The target is an alpha/beta fold hydrolase from Rothia: MYTRILGNGTPLLCIHGFPLDHRSLLPLDRIFGLSGNWKRIYVDLPGMGKSSYLTGINGYSSVLDNIQKIIDEEIGSDEFAIFGYSFGGMLARALTYMNSEKVLGLGMLCPEIIANNSARNVPVRIPVITDKSFLASLDPAQRSVYTKTSIIETRENFEKFNKYILPAFSSLNKQTIDSIASNTELIGIPEPKSYKFYRPTLFITGRQDNLVGYIDSYNILENYPHASYAILDGAGHTAHLDQSTLVDSLIQNWLERINNFKEDYS

The starting nanobody, numbered sequentially along its chain, is: EVQLVESGGGLVQPGGSLTLSCAASGSTSNIYLMAWYRQAPGKKRELVAGIFLSGSTYYMDSVKGRFTISRDNAKNSVYLQMNSLRAEDTAVYYCAARFVGKRSGQYWGQGTLVTVSS

Modelled complex:
């Protein structure tokens, strides 16, 4: 499975959404690098990005096992933090459940909480900003993809979307993608009622996120008694592109909370 | 509480074979990974091979193709078949079990010595 490592220090595992690749998280790398000595470990999940060649994947649990192999190879016995985007947020929760003694903190951007789309509590898509002249200038195929989930429909926001999100779709292995989606069962998901994770936790959600919403995240907060939970207005499923200043500030605070926790070695 | 008991260690010549066994007893229902680690004198303990609850396996590069991990879920046992043994494989081998939930963590057996010497 492909990995990209940036910086040195405490491991920070970064897990992208489905069916994207690690590039979808690169807009966050600046704040990760500025917020302490973090060794950022990005992965491309099986069938996606530079891991598109991987086959023999059977459901969500096989993806999880491949990430655990990376944890064992690149992190070993060390403590580490996890940050997950969308589907990567669900994987991050399961990995935290599996590795609770080593996980310093859990951060999530627009996390998938419920795998079954029809069971999700999501808002109707309503764009917040629409530059009609710009949208009319797009190729019809690009416009169709962009307007499915984007809620900030501007040239500047599209340029980020085109740089960080769209490139993933050209390298997908359809057979592996279909095999991942065929079984959504994961260890520790949903969290058992008695399960508590006491390390610093962050839920970043978009008020206009029509894919995963924000209500499903709220419903699991009892399992994360030290979670910060934010619903960002003017943000959809790409909240880190839509409200980048707010998202960066929340991540900086989350990483600061982890660092303060680590200073208590008693 | 879980207990892990290793067996099958011993002295073997280079190129020889050994099978290590690890039996898990007690509260085993929350184990998601069984693994073998080894520690040579003066070195850090290193992961050798692992087997997930799903049946997925992995190996360190230096043992790939020579060692095979397997699991018998009915007996709560894990095995390491070690073939084409080399002097650098000499170590104490530890069985480990990784748990989820409140008991999240890694639990160790007592270790079994493998010596590869001519």
């Amino acid at each position: 499975m492909y990995t990209r490592i940036l910086g040195n220090g405490t491991p920070l595992l970064c897990i992208h959404g489905f069916p994207l690749d690690h590039r979808s998280l690169l807009p966050l790398d600046r704040i990760f690098g500025l917020s302490g000595n973090w060794k950022r470990i990005y992965v491309d999940l099986p069938g996606m990005g530079k891991s598109s060649y991987l086959t023999g994947i059977n459901g969500y649990s096989s993806v999880l096992d491949n990430i655990q192999k990376i944890i064992d190879e690149e992190i070993g016995s060390d403590e580490f933090a996890i940050f997950g985007y969308s589907f990567g947020g669900m994987l991050a929760r399961a990995l935290t459940y599996m590795n609770s003694e080593k996980v310093l903190g859990l951060g999530m951007l627009c996390p998938e909480i419920i795998a079954n789309n029809s069971a999700r509590n999501v808002p109707v898509r309503i764009p917040v900003i629409t530059d009609k002249s710009f949208l009319a200038s797009l190729d019809p195929a690009q416009r169709s993809v962009y307007t499915k989930t984007s809620i900030i429909e501007t040239r500047e926001n599209f340029e980020k979307f085109n740089k960080y999100i769209l490139p993933a779709f050209s390298s997908l292995n359809k057979q592996t993608i279909d095999s991942i989606a065929s079984n959504t069962e994961l260890i520790g998901i949903p969290e058992p009622k008695s399960y508590k994770f006491y390390r610093p936790t962050l839920f970043i959600t978009g008020r206009q996120d029509n894919l995963v919403g924000y209500i499903d995240s709220y419903n699991i907060l009892e399992n994360y008694p030290h979670a910060s939970y934010a619903i960002l207005d003017g943000a959809g499923h790409t909240a880190h592109l839509d409200q980048s200043t707010l998202v960066d500030s929340l991540i900086q605070n989350w990483l600061e909370r982890i660092n303060n926790f680590k200073e208590d070695y008693s | 509480e879980v207990q892990l008991v290793e067996s099958g260690g011993g002295l073997v010549q280079p190129g020889g074979s050994l099978t290590l066994s690890c039996a898990a007893s007690g509260s085993t229902s929350n184990i998601y990974l069984m693994a073998w680690y080894r520690q040579a004198p003066g070195k850090k303990r290193e992961l050798v091979a692992g087997i997930f609850l799903s049946g997925s396996t992995y190996y360190m590069d230096s043992v790939k193709g020579r060692f095979t991990i397997s699991r018998d879920n009915a007996k709560n046992s894990v095995y390491l078949q070690m073939n084409s043994l080399r002097a650098e494989d000499t170590a104490v081998y530890y069985c480990a079990a990784r748990f989820v939930g409140k008991r999240s963590g890694q639990y160790w057996g007592q270790g079994t010595l493998v010596t590869v010497s001519s």

Every structure and binding outcome here is computed, and nothing has been measured.

## Mutant 1

Do L33→Y, F52→A and S56→T make this nanobody a better binder? No, it is predicted to be worse. Neither the start nor this CDR1 and CDR2 mutant can be placed reliably on the target, so contacts cannot explain the result. The start remains the current lead.

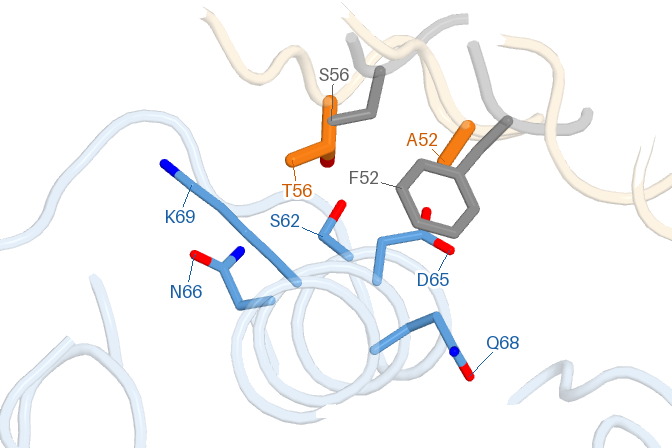
F52→A and S56→T near target D65, Q68 and K69, with old side chains gray, new ones orange and target residues blue. Throughout, dashed lines are the polar contacts of just the one model drawn; some don't hold up in repeat predictions, and the text doesn't count them.

## Mutant 2

What do F99→V, V100→P and R103→P in CDR3 do to predicted affinity? They raise it greatly. The binder now has a credible position: its P100 rests against target Y97 and I187, V99 grazes target M98, and P103 makes no lasting contact. A rigid, nonpolar proline plausibly suits that hydrophobic patch, though no edit is tested alone. All three carry forward.

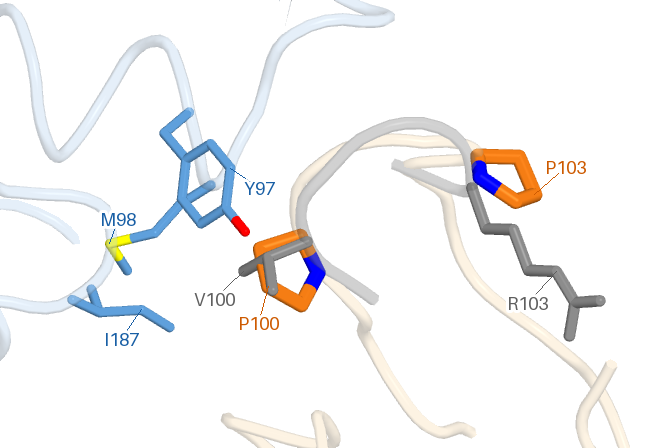
V100→P and R103→P, with target Y97, M98 and I187.

## Mutant 3

Does the F52→E, Y58→E mutant bind less or more avidly than the current lead? Far less avidly, the prediction says. In the lead's CDR2, F52 lies against target D65, Q68 and K69, while Y58 meets target K69 and hydrogen-bonds to D72. The mutant has no reliable placement, perhaps because glutamates remove aromatic surface and repel this helix's aspartates.

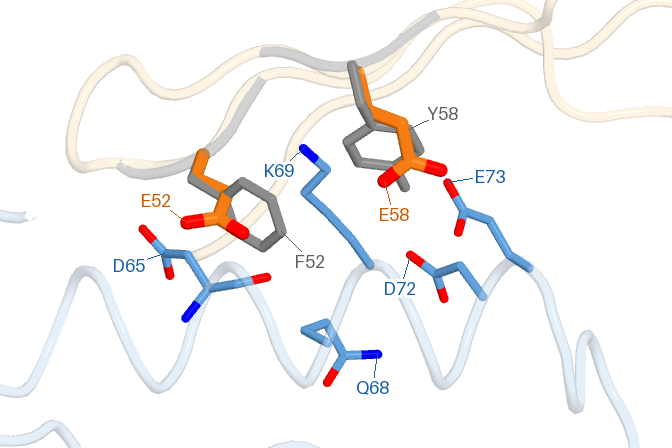
F52→E and Y58→E, laid onto the lead's pose beside target D65, Q68, K69 and D72.

## Mutant 4

Does Y58→L make a better binder? No, the model rates it worse. Leucine keeps the contact with target K69 but has no hydroxyl to offer D72. The binder also shifts, and its S104 loses hydrogen bonds to target S100 and E101, suggesting that Y58 helps position the whole interface.

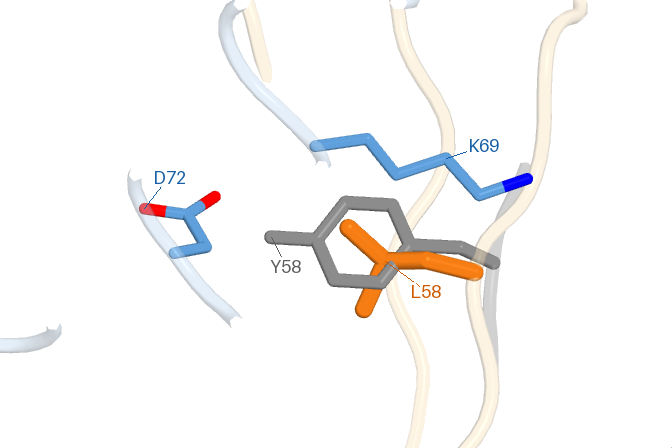
Y58→L beside target K69 and D72.

## Mutant 5

What do T57→D in CDR2 and K102→R in CDR3 do to computed affinity? They raise it. Binder position 57 gives up a faint contact with target K69, while R102 lies against target Y195 and Y198, where lysine had no steady partner. Arginine's flat, charged end suits aromatic rings, which may explain the gain. Both edits join the current lead.

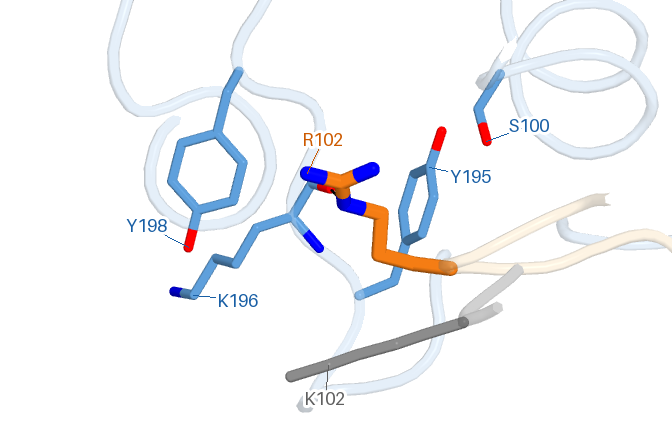
K102→R near target Y195, K196 and Y198.

## Mutant 6

With P100→V and R102→K, is binding less or more avid? It is predicted to be much less avid. The lead's P100 contacts target Y97, M98 and I187, and its R102 contacts Y195 and Y198, but the mutant cannot be placed with confidence. Mutant 2 docked with lysine at 102, so suspicion falls mainly on losing the proline.

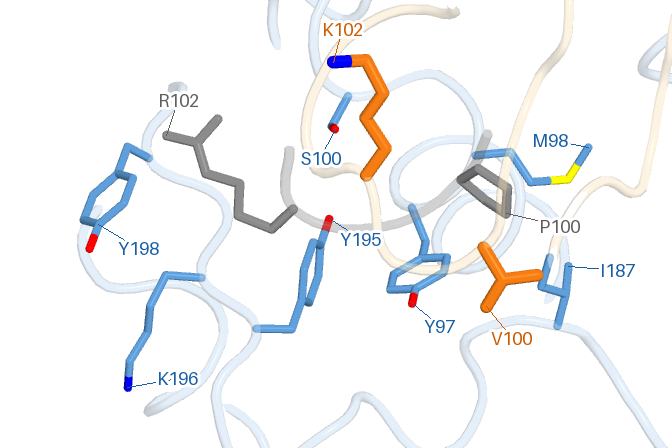
P100→V and R102→K, with target Y97, I187, Y195 and Y198.

## Mutant 7

Do V99→F, R102→K and Q106→L in CDR3 improve the binder? No, it is modelled as far worse. Binder positions 99 and 106 still just brush target M98 and E101, respectively. Position 102 trades target Y195 and Y198 for a glancing contact with K196. That loss may contribute, but the edits' effects cannot be separated.

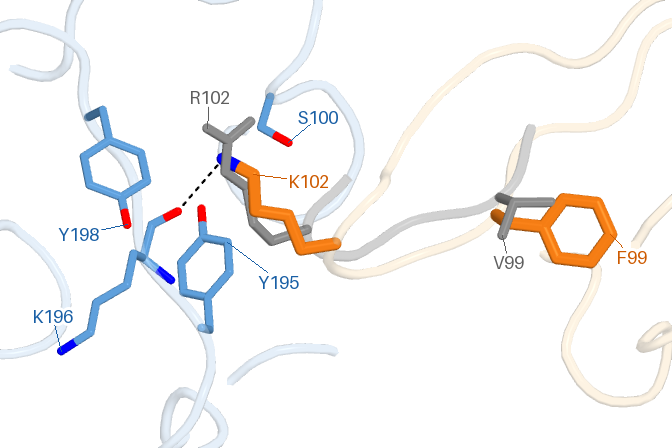
R102→K and V99→F, with target Y195, K196 and Y198.

## Mutant 8

What does P103→R do to expected affinity? It raises it. Proline only skimmed target S100, and arginine has no steady partner, so the benefit seems indirect, perhaps through a freer CDR3 backbone. Binder R98 gains a salt bridge to target D72 and loses its hydrogen bond to the backbone of target M98. Binder Y32 leaves target D65 and bonds to that backbone instead. R103 carries forward.

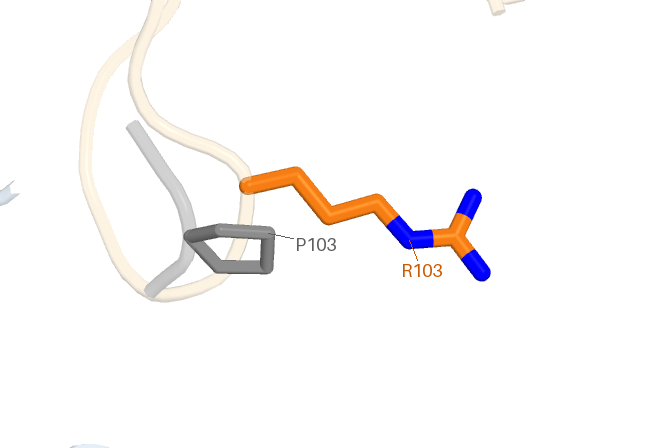
P103→R, with no target residue near enough to draw.

## Mutant 9

Does the F52→H, S54→R, G105→H mutant bind less or more avidly? Far less avidly, by prediction. In the lead, F52 sits against target D65 and Q68, S54 hydrogen-bonds to target D65, and G105 grazes target E101. The mutant finds no dependable position, possibly because of a more polar ring at 52 or crowding at the two small residues.

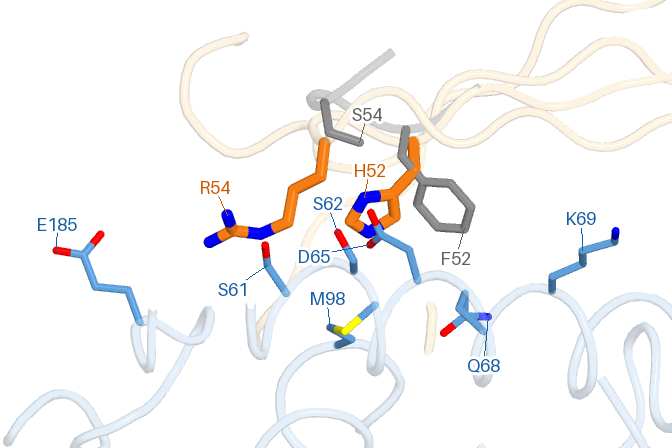
F52→H and S54→R, laid onto the lead's pose near target D65, Q68 and K69.

## Mutant 10

Do F52→M and G101→Q make a better binder? No, a much worse one is predicted. The lead sets F52 against target D65 and Q68, and its G101 forms a backbone-to-backbone hydrogen bond with target Y97. No convincing placement survives. Glycine may permit a turn that glutamine resists, or methionine may replace the ring poorly.

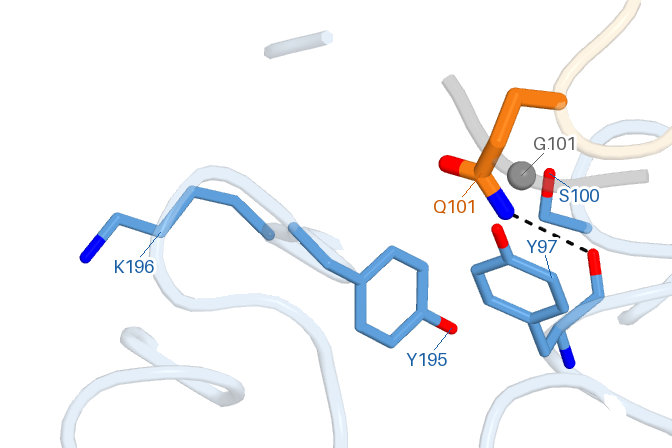
G101→Q near target Y97, S100, Y195 and K196.

## Mutant 11

What does S104→H do to modelled affinity? It lowers it sharply. This CDR3 serine nestles against target S100 and hydrogen-bonds to the backbone of S100 and E101, whereas histidine holds no steady contact. The spot seems to need a small polar group that can approach the main chain.

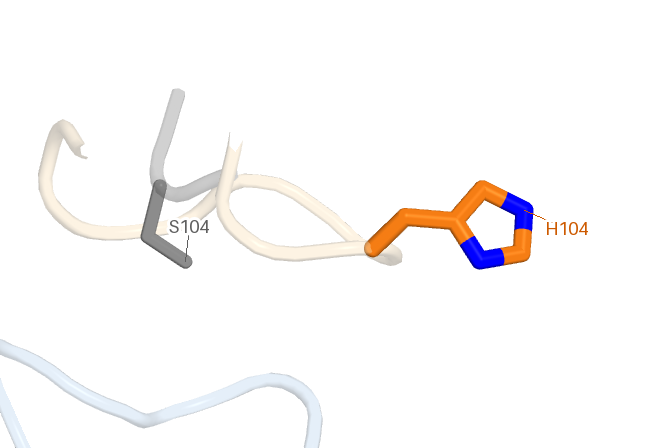
S104→H, with the old binder laid onto the new pose and no target residue near enough to draw.

## Mutant 12

With Y32→S and Y58→W, is binding less or more avid? It is computed to be far less avid. The lead's Y32, in CDR1, lies against target M98 and I187 and bonds to the M98 backbone. Its Y58 contacts target K69 and bonds to D72. The mutant's position is uncertain: serine may be too short, tryptophan may fit poorly, or both.

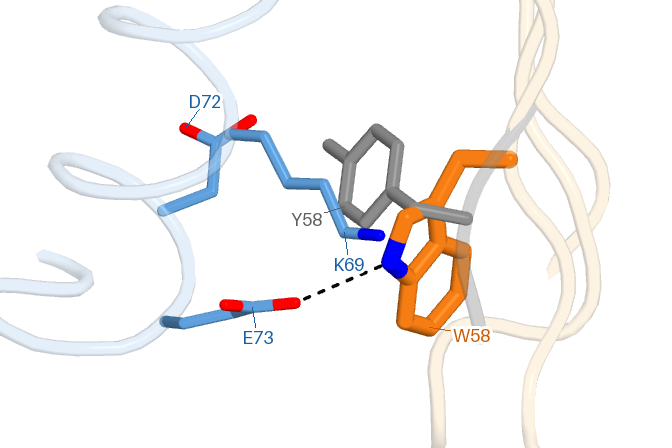
Y58→W beside target K69, D72 and E73.

## Mutant 13

Does F52→Y improve the binder? No, the prediction is far worse. The ring still meets target D65 and Q68, and binder S104 gains a contact with target N99, but binder Y58 loses both its hydrogen bond and its packing with target D72. The added hydroxyl may disturb how CDR2 sits on the helix.

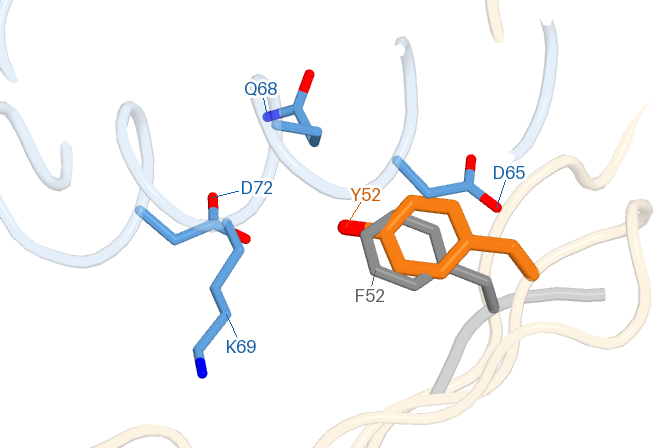
F52→Y with target D65, Q68, K69 and D72.

## Mutant 14

What does L33→H in CDR1 do to predicted affinity? It lowers it greatly. Histidine hydrogen-bonds to target D72, which leucine only brushed, and binder P100 gains contact with target M98. However, binder Y32 switches its hydrogen bond from the target M98 backbone to D65, and binder R98 comes near the target's like-charged K102. These rearrangements may outweigh the new bond.

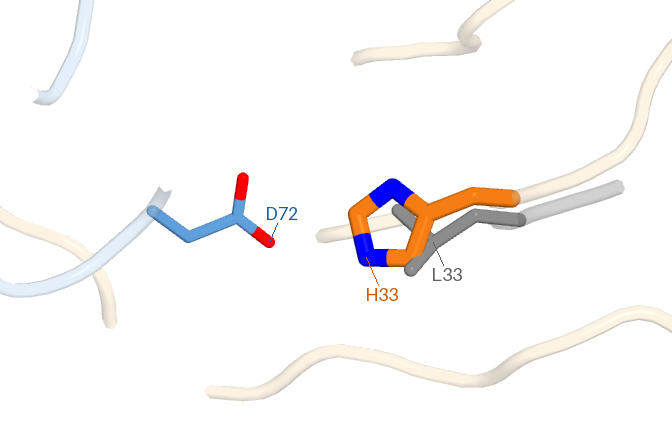
L33→H beside target D72.

## Mutant 15

Does the S29→F, R102→K, Q106→R mutant bind less or more avidly? Much less avidly, in the model. Binder position 29 still lacks a steady contact, and 102 only grazes target Y195 with either side chain. Position 106, previously unengaged, forms a salt bridge with target D72 but sits near the target's positive K102.

Binder R98 loses its own bridge to D72 and bonds to target M98 and N99. Binder Y32 swaps target M98's backbone for D65, and binder Y58 loses packing against D72. Competition between the arginines is one possible cause.

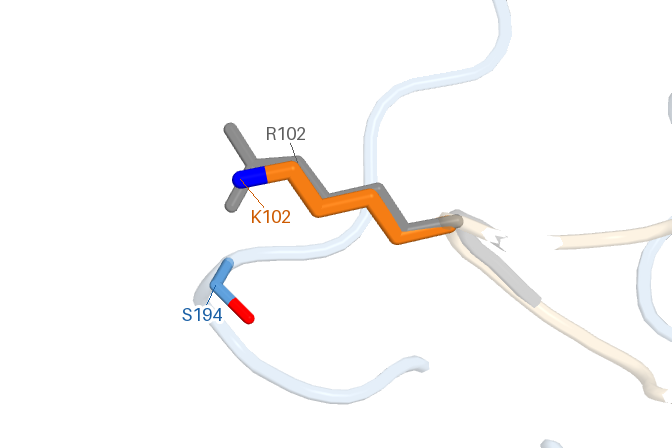
R102→K near target S194.

## Mutant 16

Do R98→Y, P100→T and G105→Y make a better binder? No, it is expected to be far worse. The edits remove the charge that pairs with target D72, replace the proline against target Y97 and I187, and add bulk near target E101. The mutant cannot be docked reliably, and any of the three could be responsible.

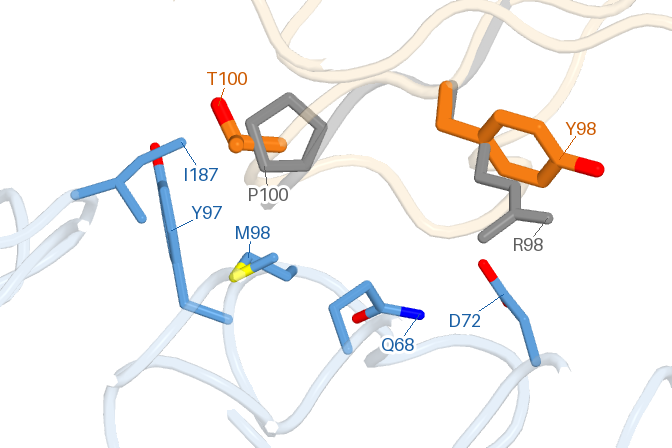
R98→Y and P100→T, laid onto the lead's pose with target D72, Y97, M98 and I187.

## What the predictions favor

The best design is mutant 8, which differs from the start by T57→D, F99→V, V100→P and K102→R. It is predicted to bind far better than the start, with moderate confidence in its interface.

Its sequence is: EVQLVESGGGLVQPGGSLTLSCAASGSTSNIYLMAWYRQAPGKKRELVAGIFLSGSDYYMDSVKGRFTISRDNAKNSVYLQMNSLRAEDTAVYYCAARVPGRRSGQYWGQGTLVTVSS

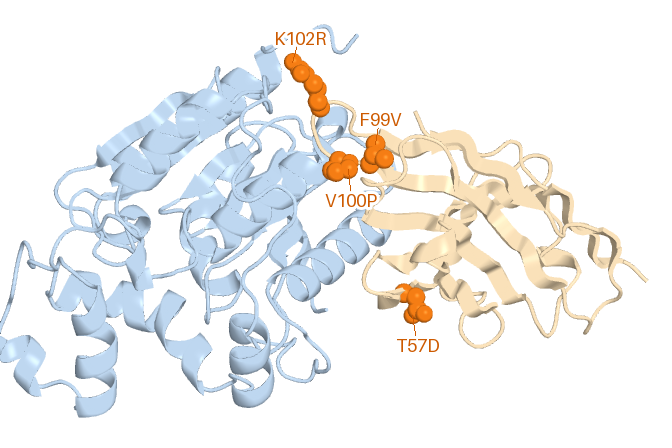
The final complex, with the target pale blue, the binder pale orange and side chains that differ from the start as orange spheres.

Along the target helix from D65 to D72, the predictions favor phenylalanine at binder position 52 and a tyrosine at 58 that hydrogen-bonds to target D72. In the best design, binder S54 also bonds to target D65, while R98 and framework L47 meet target D72, though none of these three is tested alone.

Around target Y97 to E101 and I187, they favor a binder with aromatic Y32, compact P100, G101 for a backbone hydrogen bond and small, polar S104. Of these, only S104 is isolated by a single edit. Arginine beats proline at binder position 103 without a steady contact, and it may also help at 102, near target Y195.

The predictions argue against glutamates at binder positions 52 and 58, bulk at 104, and even a swap as mild as F52→Y. They also disfavor new partners for target D72 that come at the cost of existing contacts.